# Fitting a nanobody to an actinomycete esterase domain

The starting design is a 124-residue nanobody, modelled against an SGNH hydrolase-type esterase domain-containing protein from Actinomycetes. Nothing here has been tested at the bench: structures and outcomes alike are computed.

Target: MDSAHRESFDPDCIDDAVAAEWLSQLPWQRMVVVGDSVAEGVREPLDGYRNLGFADRIGEALAATRPGFAYRNLGVRGQRLAEIRSTQAAAALEFHPDVTMVVAGGNDVLVEAPDLERVRTELTELVTSFTARGIAVVTIGLFDLARSGLVPATYAEALAERMDQLDAITAEVATEAGAWHVDTHHHPRAADPAIYSSDRMHCNARGHAIAFAAIASSLAHLDV

Starting nanobody: EVQLVESGGGLVQPGGSLRLSCAASGRTSDFYLMGWYRQAPGKGRELVAGIKPSRDSTGYADSVKGRFTISRDNAKNTLYLQMNSLRPEDTAVYYCAFKSPSSLSLSFPGSDYWGQGTLVTVSS

Backbone model:
């Protein structure tokens, strides 16, 4: 099989046209994405997989069935929740979205002594800044890097616990705010080392393709 | 709900051929993947051939490309796997699977439909 067919054969992936069909029933006309490198779509290319971040692929899939669909991705690598709130939230609201995708918190828990109560507070304020205005919010979980075997063994268990806690906090915040959390953290491929870039942190193009499929499937079942 | 029943497995000599059938009953719409998986002793289950119905496209694992052919008879709701030039390494339990869109997501638990498996043994 040549490299052009790898994504199409991958059972964890779907075609862009299929995703567009699945998402065609959603009422959204304007989407904004906020967050860090995961939202931005930082990745290595991988032969046979489409080289585009999952958020941008979701935006594209929504646009495919919606004349005049508006999309903006404000994600910036390296930002923590407080910085996302201070530098992205106002621009996101000025875009007048009817849905916001939030992909954040990873940088807050990658530090030596993360303050999880502050993470919860910052996520709550970020998510509710949209939901209080009637804007739909979808939060996206992170894969399970800590269990991939790519993280030094002396740190892996602590990081795994922190990433588990981040996902749980994000899901709880989403539920409490009337938003939806997409659980990619527990995906069967979440700890597969083959979905990560050589930097041993960011997903490669396959990881983004798998996230795209999981997110599209989750969104297709929302009752909005 | 979908029920899948595999047939056509058996004992065959190296170089031989077998044709597996997967008869589907019940609701059979809205799948994104219809495929044949196999599981050898001590190994994980792997996709060997698949059809993605939306584009009527087929794909094969490198280990079987050129030797195996997947096909579908929509009128009979049956998926086939023609296995030629069989090798001892092809020995496995073969499973038919129809995967629905929701199976890609943990937020809305999906319905993967699997058959019970049919054993293929390639041995002299």
């Amino acid at each position: 099989m040549d490299s052009a067919h790898r994504e199409s054969f991958d059972p964890d992936c779907i075609d862009d046209a299929v995703a567009a069909e699945w998402l065609s029933q959603l009422p959204w006309q304007r989407m904004v994405v906020v967050g860090d490198s995961v939202a931005e779509g930082v990745r290595e290319p991988l032969d046979g997989y489409r080289n585009l971040g999952f958020a941008d692929r979701i935006g594209e899939a929504l646009a495919a069935t919606r004349p005049g669909f508006a999309y903006r991705n404000l994600g910036v690598r390296g930002q923590r929740l407080a910085e996302i709130r201070s530098t992205q939230a106002a621009a996101a609201l000025e875009f007048h979205p009817d849905v916001t995708m939030v992909v954040a918190g990873g940088n807050d828990v990658l530090v030596e002594a993360p303050d999880l109560e502050r993470v919860r507070t910052e996520l709550t304020e970020l998510v509710t800044s949209f939901t209080a205005r009637g804007i739909a919010v979808v939060t996206i979980g992170l894969f399970d890097l800590a269990r991939s075997g790519l993280v030094p063994a002396t740190y892996a268990e602590a990081l795994a616990e922190r990433m588990d806690q981040l996902d749980a906090i994000t899901a709880e915040v989403a539920t409490e705010a009337g938003a939806w959390h997409v659980d990619t953290h527990h995906h069967p491929r979440a700890a597969d080392p083959a979905i990560y870039s050589s930097d041993r942190m960011h997903c490669n193009a396959r990881g983004h393709a798998i996230a795209f499929a999981a997110i599209a499937s989750s969104l297709a079942h929302l009752d909005v | 709900e979908v029920q899948l029943v595999e047939s056509g497995g058996g004992l065959v000599q190296p170089g031989g051929s077998l044709r597996l059938s997967c008869a589907a009953s019940g609701r059979t719409s809205d799948f994104y993947l219809m495929g044949w998986y196999r599981q050898a002793p001590g190994k994980g289950r792997e996709l060997v051939a698949g059809i993605k119905p939306s584009r009527d496209s087929t794909g094969y694992a490198d280990s079987v490309k050129g030797r195996f052919t997947i096909s579908r008879d929509n009128a009979k709701n049956t998926l086939y796997l023609q296995m030629n030039s069989l090798r001892p390494e092809d020995t496995a339990v073969y499973y038919c699977a129809f995967k629905s869109p929701s199976s890609l997501s943990l937020s809305f638990p999906g319905s993967d439909y699997w058959g019970q498996g049919t054993l293929v043994t390639v041995s002299s």

Numbering runs sequentially along each chain, without an antibody scheme. The nanobody's CDR1, CDR2 and framework meet the target's N-terminal stretch, from Ser8 to Asp15. CDR3 lies against the target's Trp22, the helix bearing Ser217, Ser218 and His221, and the loop carrying His186.

Each round makes one or more swaps in the template, the best design so far, and is judged against it. Swapped residues always belong to the nanobody.

## Round 1

What happens when CDR3 takes Ser102→Tyr/Ser105→Arg?

Result: The pair is predicted to be strongly deleterious. In the template, Ser102 only grazes the target's Ser217 and His221, while Ser105 nestles against Ser217 and hydrogen-bonds to Ser218. The variant has no reliable placement. Added bulk may crowd the helix, though neither swap can be singled out.

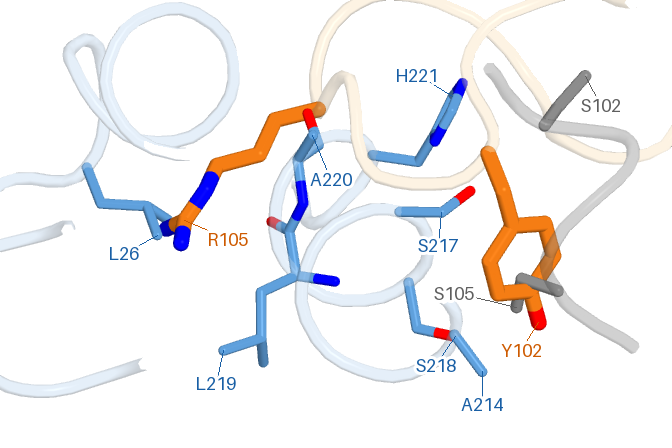
Ser102→Tyr/Ser105→Arg overlaid on the template's pose, with old side chains gray, new ones orange and target residues, including Ser217, Ser218 and His221, blue. In every panel, a dashed line is a polar contact in that particular model; the text goes by what most predictions agree on, which may be fewer bonds.

## Round 2

How does Gly50→Asp/Phe108→Leu, spanning CDR2 and CDR3, fare?

Result: A large deleterious effect is predicted. Gly50 brushes the target's Phe9, and Phe108 rests on Ser218, His221 and Leu222. With a charge added at one site and a ring removed at the other, the binding position becomes uncertain. Either change could be responsible.

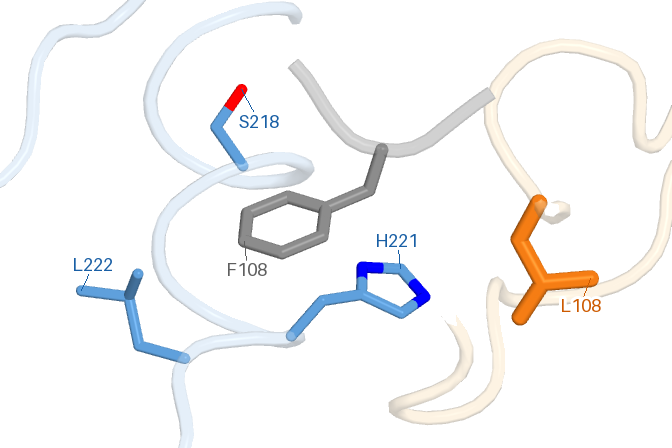
Phe108→Leu overlaid on the template's pose, beside target Ser218, His221 and Leu222.

## Round 3

What does Ser105→Asp do alone?

Result: It is predicted to be deleterious. Serine's hydroxyl can donate or accept a hydrogen bond with the target's Ser218. Aspartate normally only accepts, and its charge is costly to shield from water. That may explain why the variant finds no dependable pose.

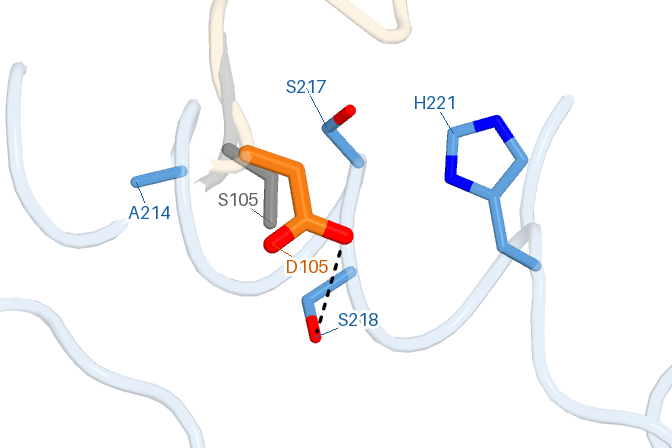
Ser105→Asp near target Ala214, Ser217, Ser218 and His221.

## Round 4

How does CDR2 respond to Lys52→Thr?

Result: The swap is predicted to be strongly deleterious. Lys52 touches the target's Ser8 and hydrogen-bonds to the backbone of Ser8, Asp10 and Cys13. The threonine variant cannot be placed with confidence, probably because a short, uncharged side chain cannot serve that cluster of carbonyl oxygens.

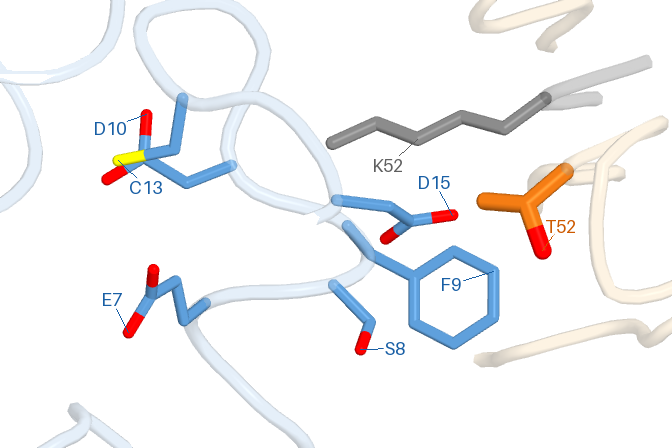
Lys52→Thr with target Ser8, Asp10 and Cys13.

## Round 5

What follows from Leu33→Thr/Phe108→Ile?

Result: Together they are predicted to be highly deleterious. Leu33, in CDR1, covers the target's Pro11, and Phe108 lies on the helix at His221. Both replacements are smaller and branch near the backbone, so either might loosen the packing. No trustworthy pose remains to tell them apart.

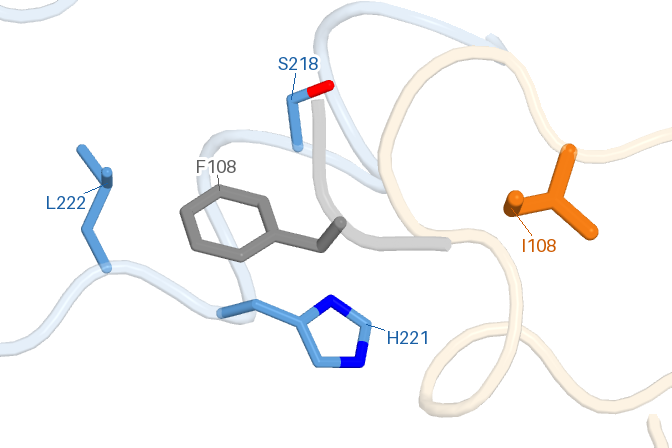
Phe108→Ile overlaid on the template's pose, near target Ser218, His221 and Leu222.

## Round 6

Where does Ser105→Met/Leu106→Ile leave CDR3?

Result: The predicted effect is strongly deleterious. Methionine removes the hydroxyl that bonds to the target's Ser218, while isoleucine reshapes a side chain resting on His186 and His187. The lost hydroxyl is a plausible cause, but the swaps are coupled and the new contacts unresolved.

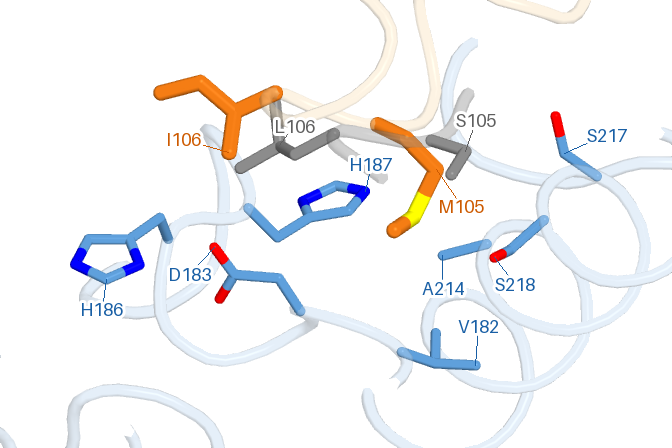
Ser105→Met/Leu106→Ile among target His186, His187, Ser217 and Ser218.

## Round 7

What is the effect of Arg55→Leu/Leu106→Asp?

Result: This combination is predicted to be markedly deleterious. In the template, Arg55 of CDR2 forms a salt bridge with the target's Asp15, and Leu106 leans on the histidine loop. The variant's orientation is unclear. Aspartate might be repelled by the target's nearby Asp183, although its role is not isolated.

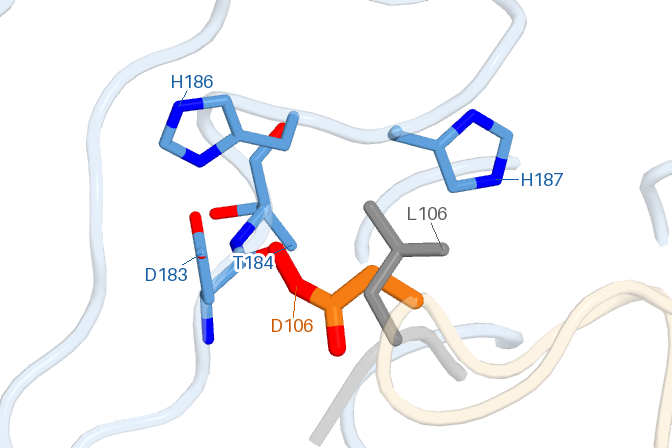
Leu106→Asp beside target Asp183, His186 and His187.

## Round 8

What comes of Lys52→Pro/Arg55→His in CDR2?

Result: The prediction is again strongly deleterious. Proline cannot donate lysine's hydrogen bonds to the target's backbone, and histidine is shorter and usually less charged than the arginine facing Asp15. No convincing pose emerges. Given round 4, losing the lysine may be explanation enough.

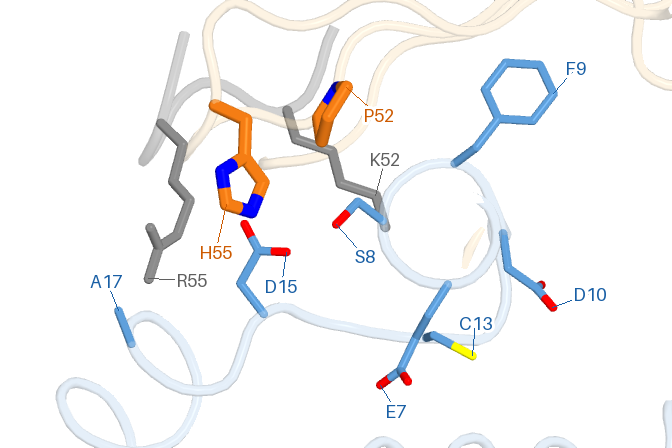
Lys52→Pro/Arg55→His with target Ser8, Asp10, Cys13 and Asp15.

## Round 9

How does the template take Arg55→Lys/Phe108→Pro?

Result: The pair is predicted to be deleterious. Lysine keeps a positive charge for the target's Asp15, whereas proline removes the ring lying on His221 and constrains the CDR3 backbone. Proline looks the more disruptive, but that is inference, since the variant's placement is unreliable.

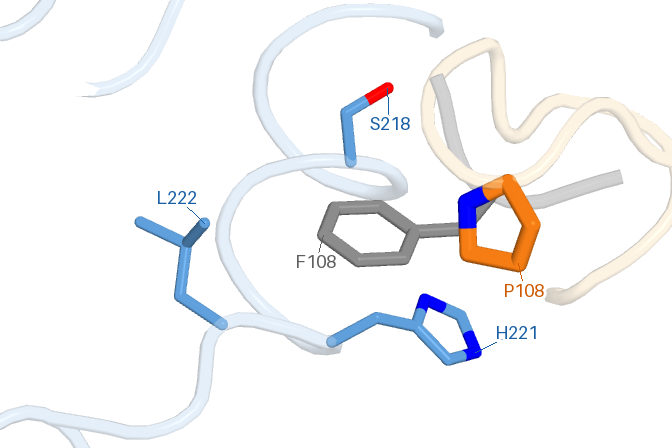
Phe108→Pro by target Ser218, His221 and Leu222.

## Round 10

What about Arg55→Ser/Phe108→Gly at the same positions?

Result: These too are predicted to be deleterious. Serine gives up the salt bridge to the target's Asp15, and glycine offers the helix no side chain. The model settles on no clear pose, and the cost cannot be divided between the swaps.

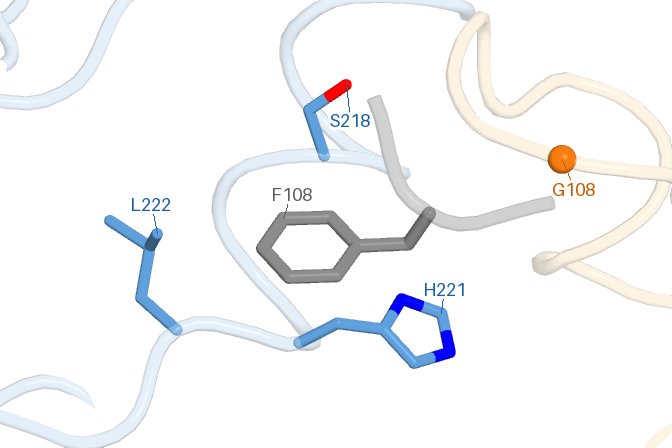
Phe108→Gly overlaid on the template's pose, facing target Ser218, His221 and Leu222.

## Round 11

What does Ser105→Leu bring?

Result: By itself, it is predicted to be strongly deleterious. Leucine cannot make serine's hydrogen bond to the target's Ser218, and the complex becomes ill defined. Every replacement tried here is larger than serine and lacks its hydroxyl, suggesting a tight, polar site.

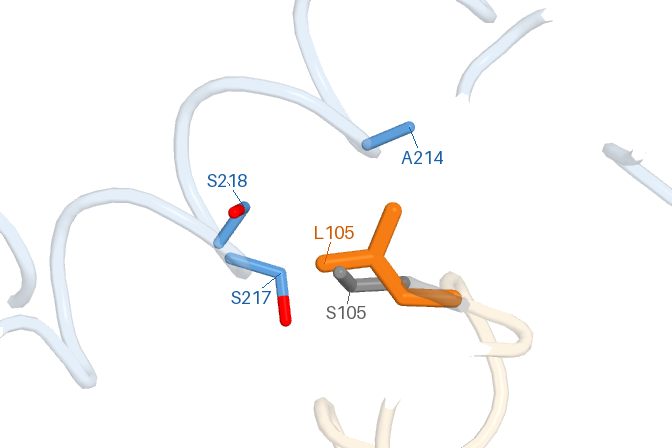
Ser105→Leu next to target Ala214, Ser217 and Ser218.

## Round 12

What happens with Gly50→Asp on its own?

Result: The lone swap is predicted to be highly deleterious, with no secure pose. Glycine makes only glancing contact with the target's Phe9, but its value may be the room it leaves beside that nonpolar ring. This swap could account for round 2 without any contribution from position 108.

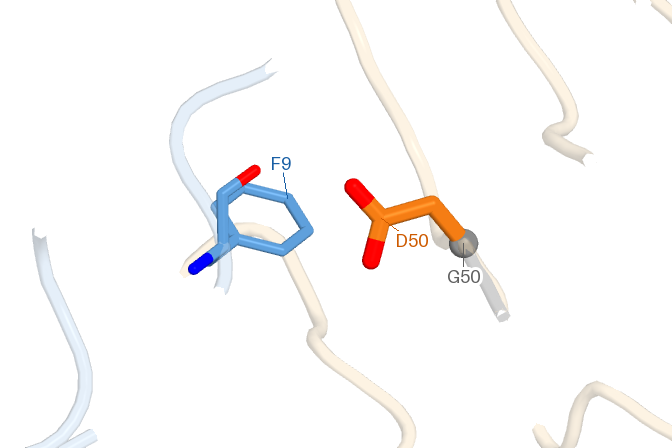
Gly50→Asp overlaid on the template's pose, beside target Phe9.

## Round 13

How does Lys52→Arg compare?

Result: It is predicted to be strongly beneficial, and the variant becomes the template. Arginine keeps lysine's hydrogen bonds to the target backbone at Ser8, Asp10 and Cys13, while the packing against Ser8 drops away. The contacts alone do not explain the gain. Perhaps the broad guanidinium group meets those carbonyls with better geometry.

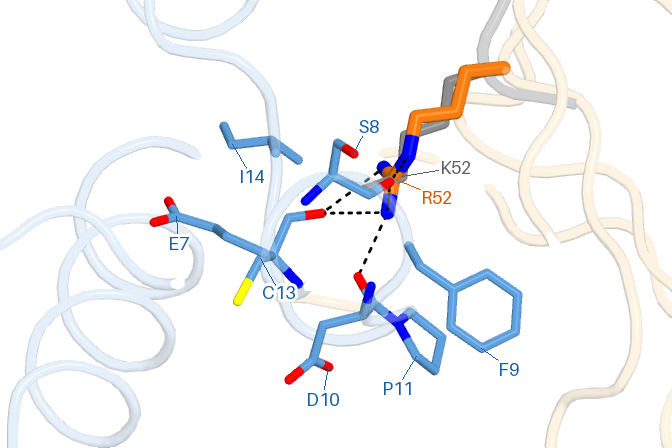
Lys52→Arg with target Ser8, Asp10 and Cys13.

## Round 14

What does Arg55→Ile/Leu106→Thr do to the template carrying Arg52?

Result: The pair is predicted to be beneficial, and both swaps are carried forward. Ile55 still touches the target's Asp15 but gives up arginine's salt bridge, which is evidently dispensable in this setting. Leu106 rests on Asp183 and His186 in the template; threonine keeps the His186 contact and hydrogen-bonds to the Asp183 backbone.

Nearby, contact with the target's Ser217 passes from the nanobody's Ser105 to its Leu104. The new hydrogen bond may drive the gain, but neither swap is tested alone.

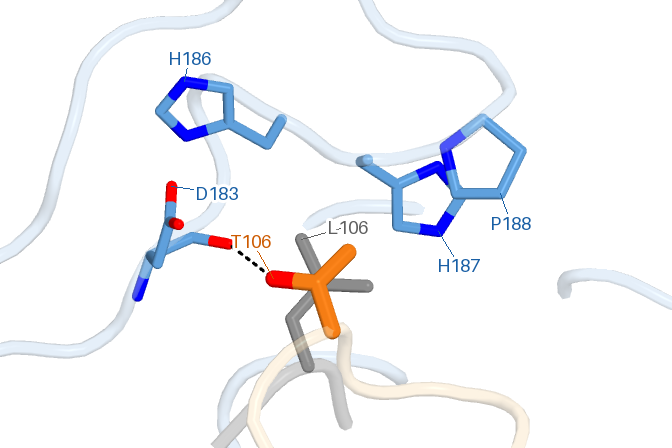
Leu106→Thr beside target Asp183, His186 and His187.

## Round 15

What results from Leu33→Trp/Gly59→Tyr?

Result: A strongly deleterious outcome is predicted. Leu33 sits on the target's Pro11, and Gly59, in CDR2, skims Phe9. Large rings at these positions may overfill the space, but with the pose uncertain, neither can be blamed individually.

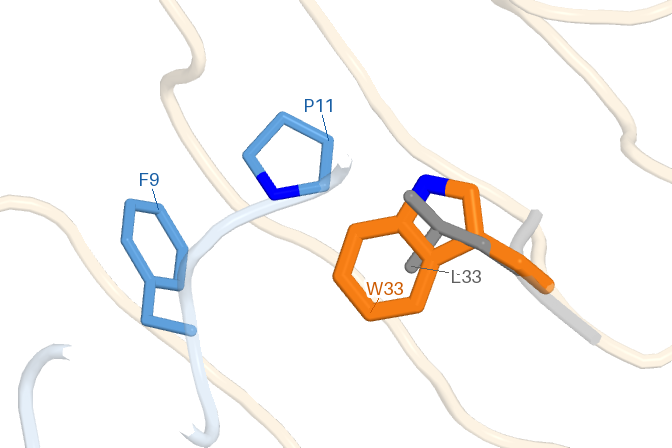
Leu33→Trp overlaid on the template's pose, near target Phe9 and Pro11.

## Round 16

And how does Leu33→Phe fare?

Result: It is predicted to be deleterious, so the template stands. Phenylalanine contacts the target's Pro11 just as leucine does, and the nanobody's Lys99 now touches Pro11 too. These contacts do not account for the decline; leucine's shape may simply fit better.

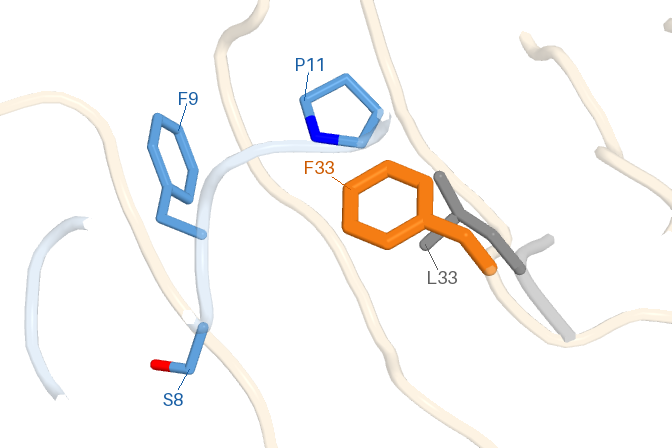
Leu33→Phe with target Ser8, Phe9 and Pro11.

## What this target wants from a binder

The best design comes from round 14 and carries Lys52→Arg/Arg55→Ile/Leu106→Thr. Its interface is modelled with confidence, and it is predicted to be a large improvement on the start.

Final nanobody: EVQLVESGGGLVQPGGSLRLSCAASGRTSDFYLMGWYRQAPGKGRELVAGIRPSIDSTGYADSVKGRFTISRDNAKNTLYLQMNSLRPEDTAVYYCAFKSPSSLSTSFPGSDYWGQGTLVTVSS

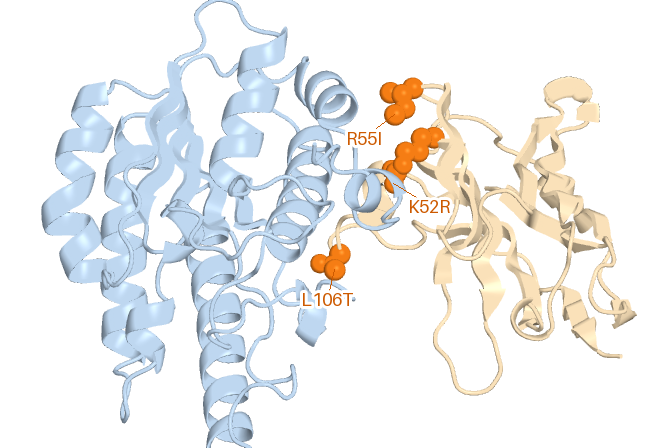
The final complex, with the target pale blue, the nanobody pale orange and side chains that differ from the start as orange spheres.

At the target's N-terminal stretch, the predictions favor a long, positive hydrogen-bond donor at nanobody position 52, arginine above lysine, facing the backbone of Ser8, Asp10 and Cys13. They favor leucine at 33 over the target's Pro11 and glycine at 50 beside Phe9. Isoleucine at 55 is accommodated against Asp15 without a salt bridge.

In CDR3, they favor small hydroxyl side chains: Ser105 for the target's Ser218 and, on paired evidence only, Thr106 for the Asp183 backbone. Phe108 on the helix is prudent to keep, although it is never changed alone. The nanobody's Tyr32, Leu47, Ala61, Pro101 and Leu104 complete the modelled interface, chiefly around the target's Phe9, Pro11 and Trp22, and remain untested.

The predictions argue against shortening the side chain at 52, placing aspartate at 50, putting an aromatic ring at 33, or trading Ser105 for something bulkier or charged.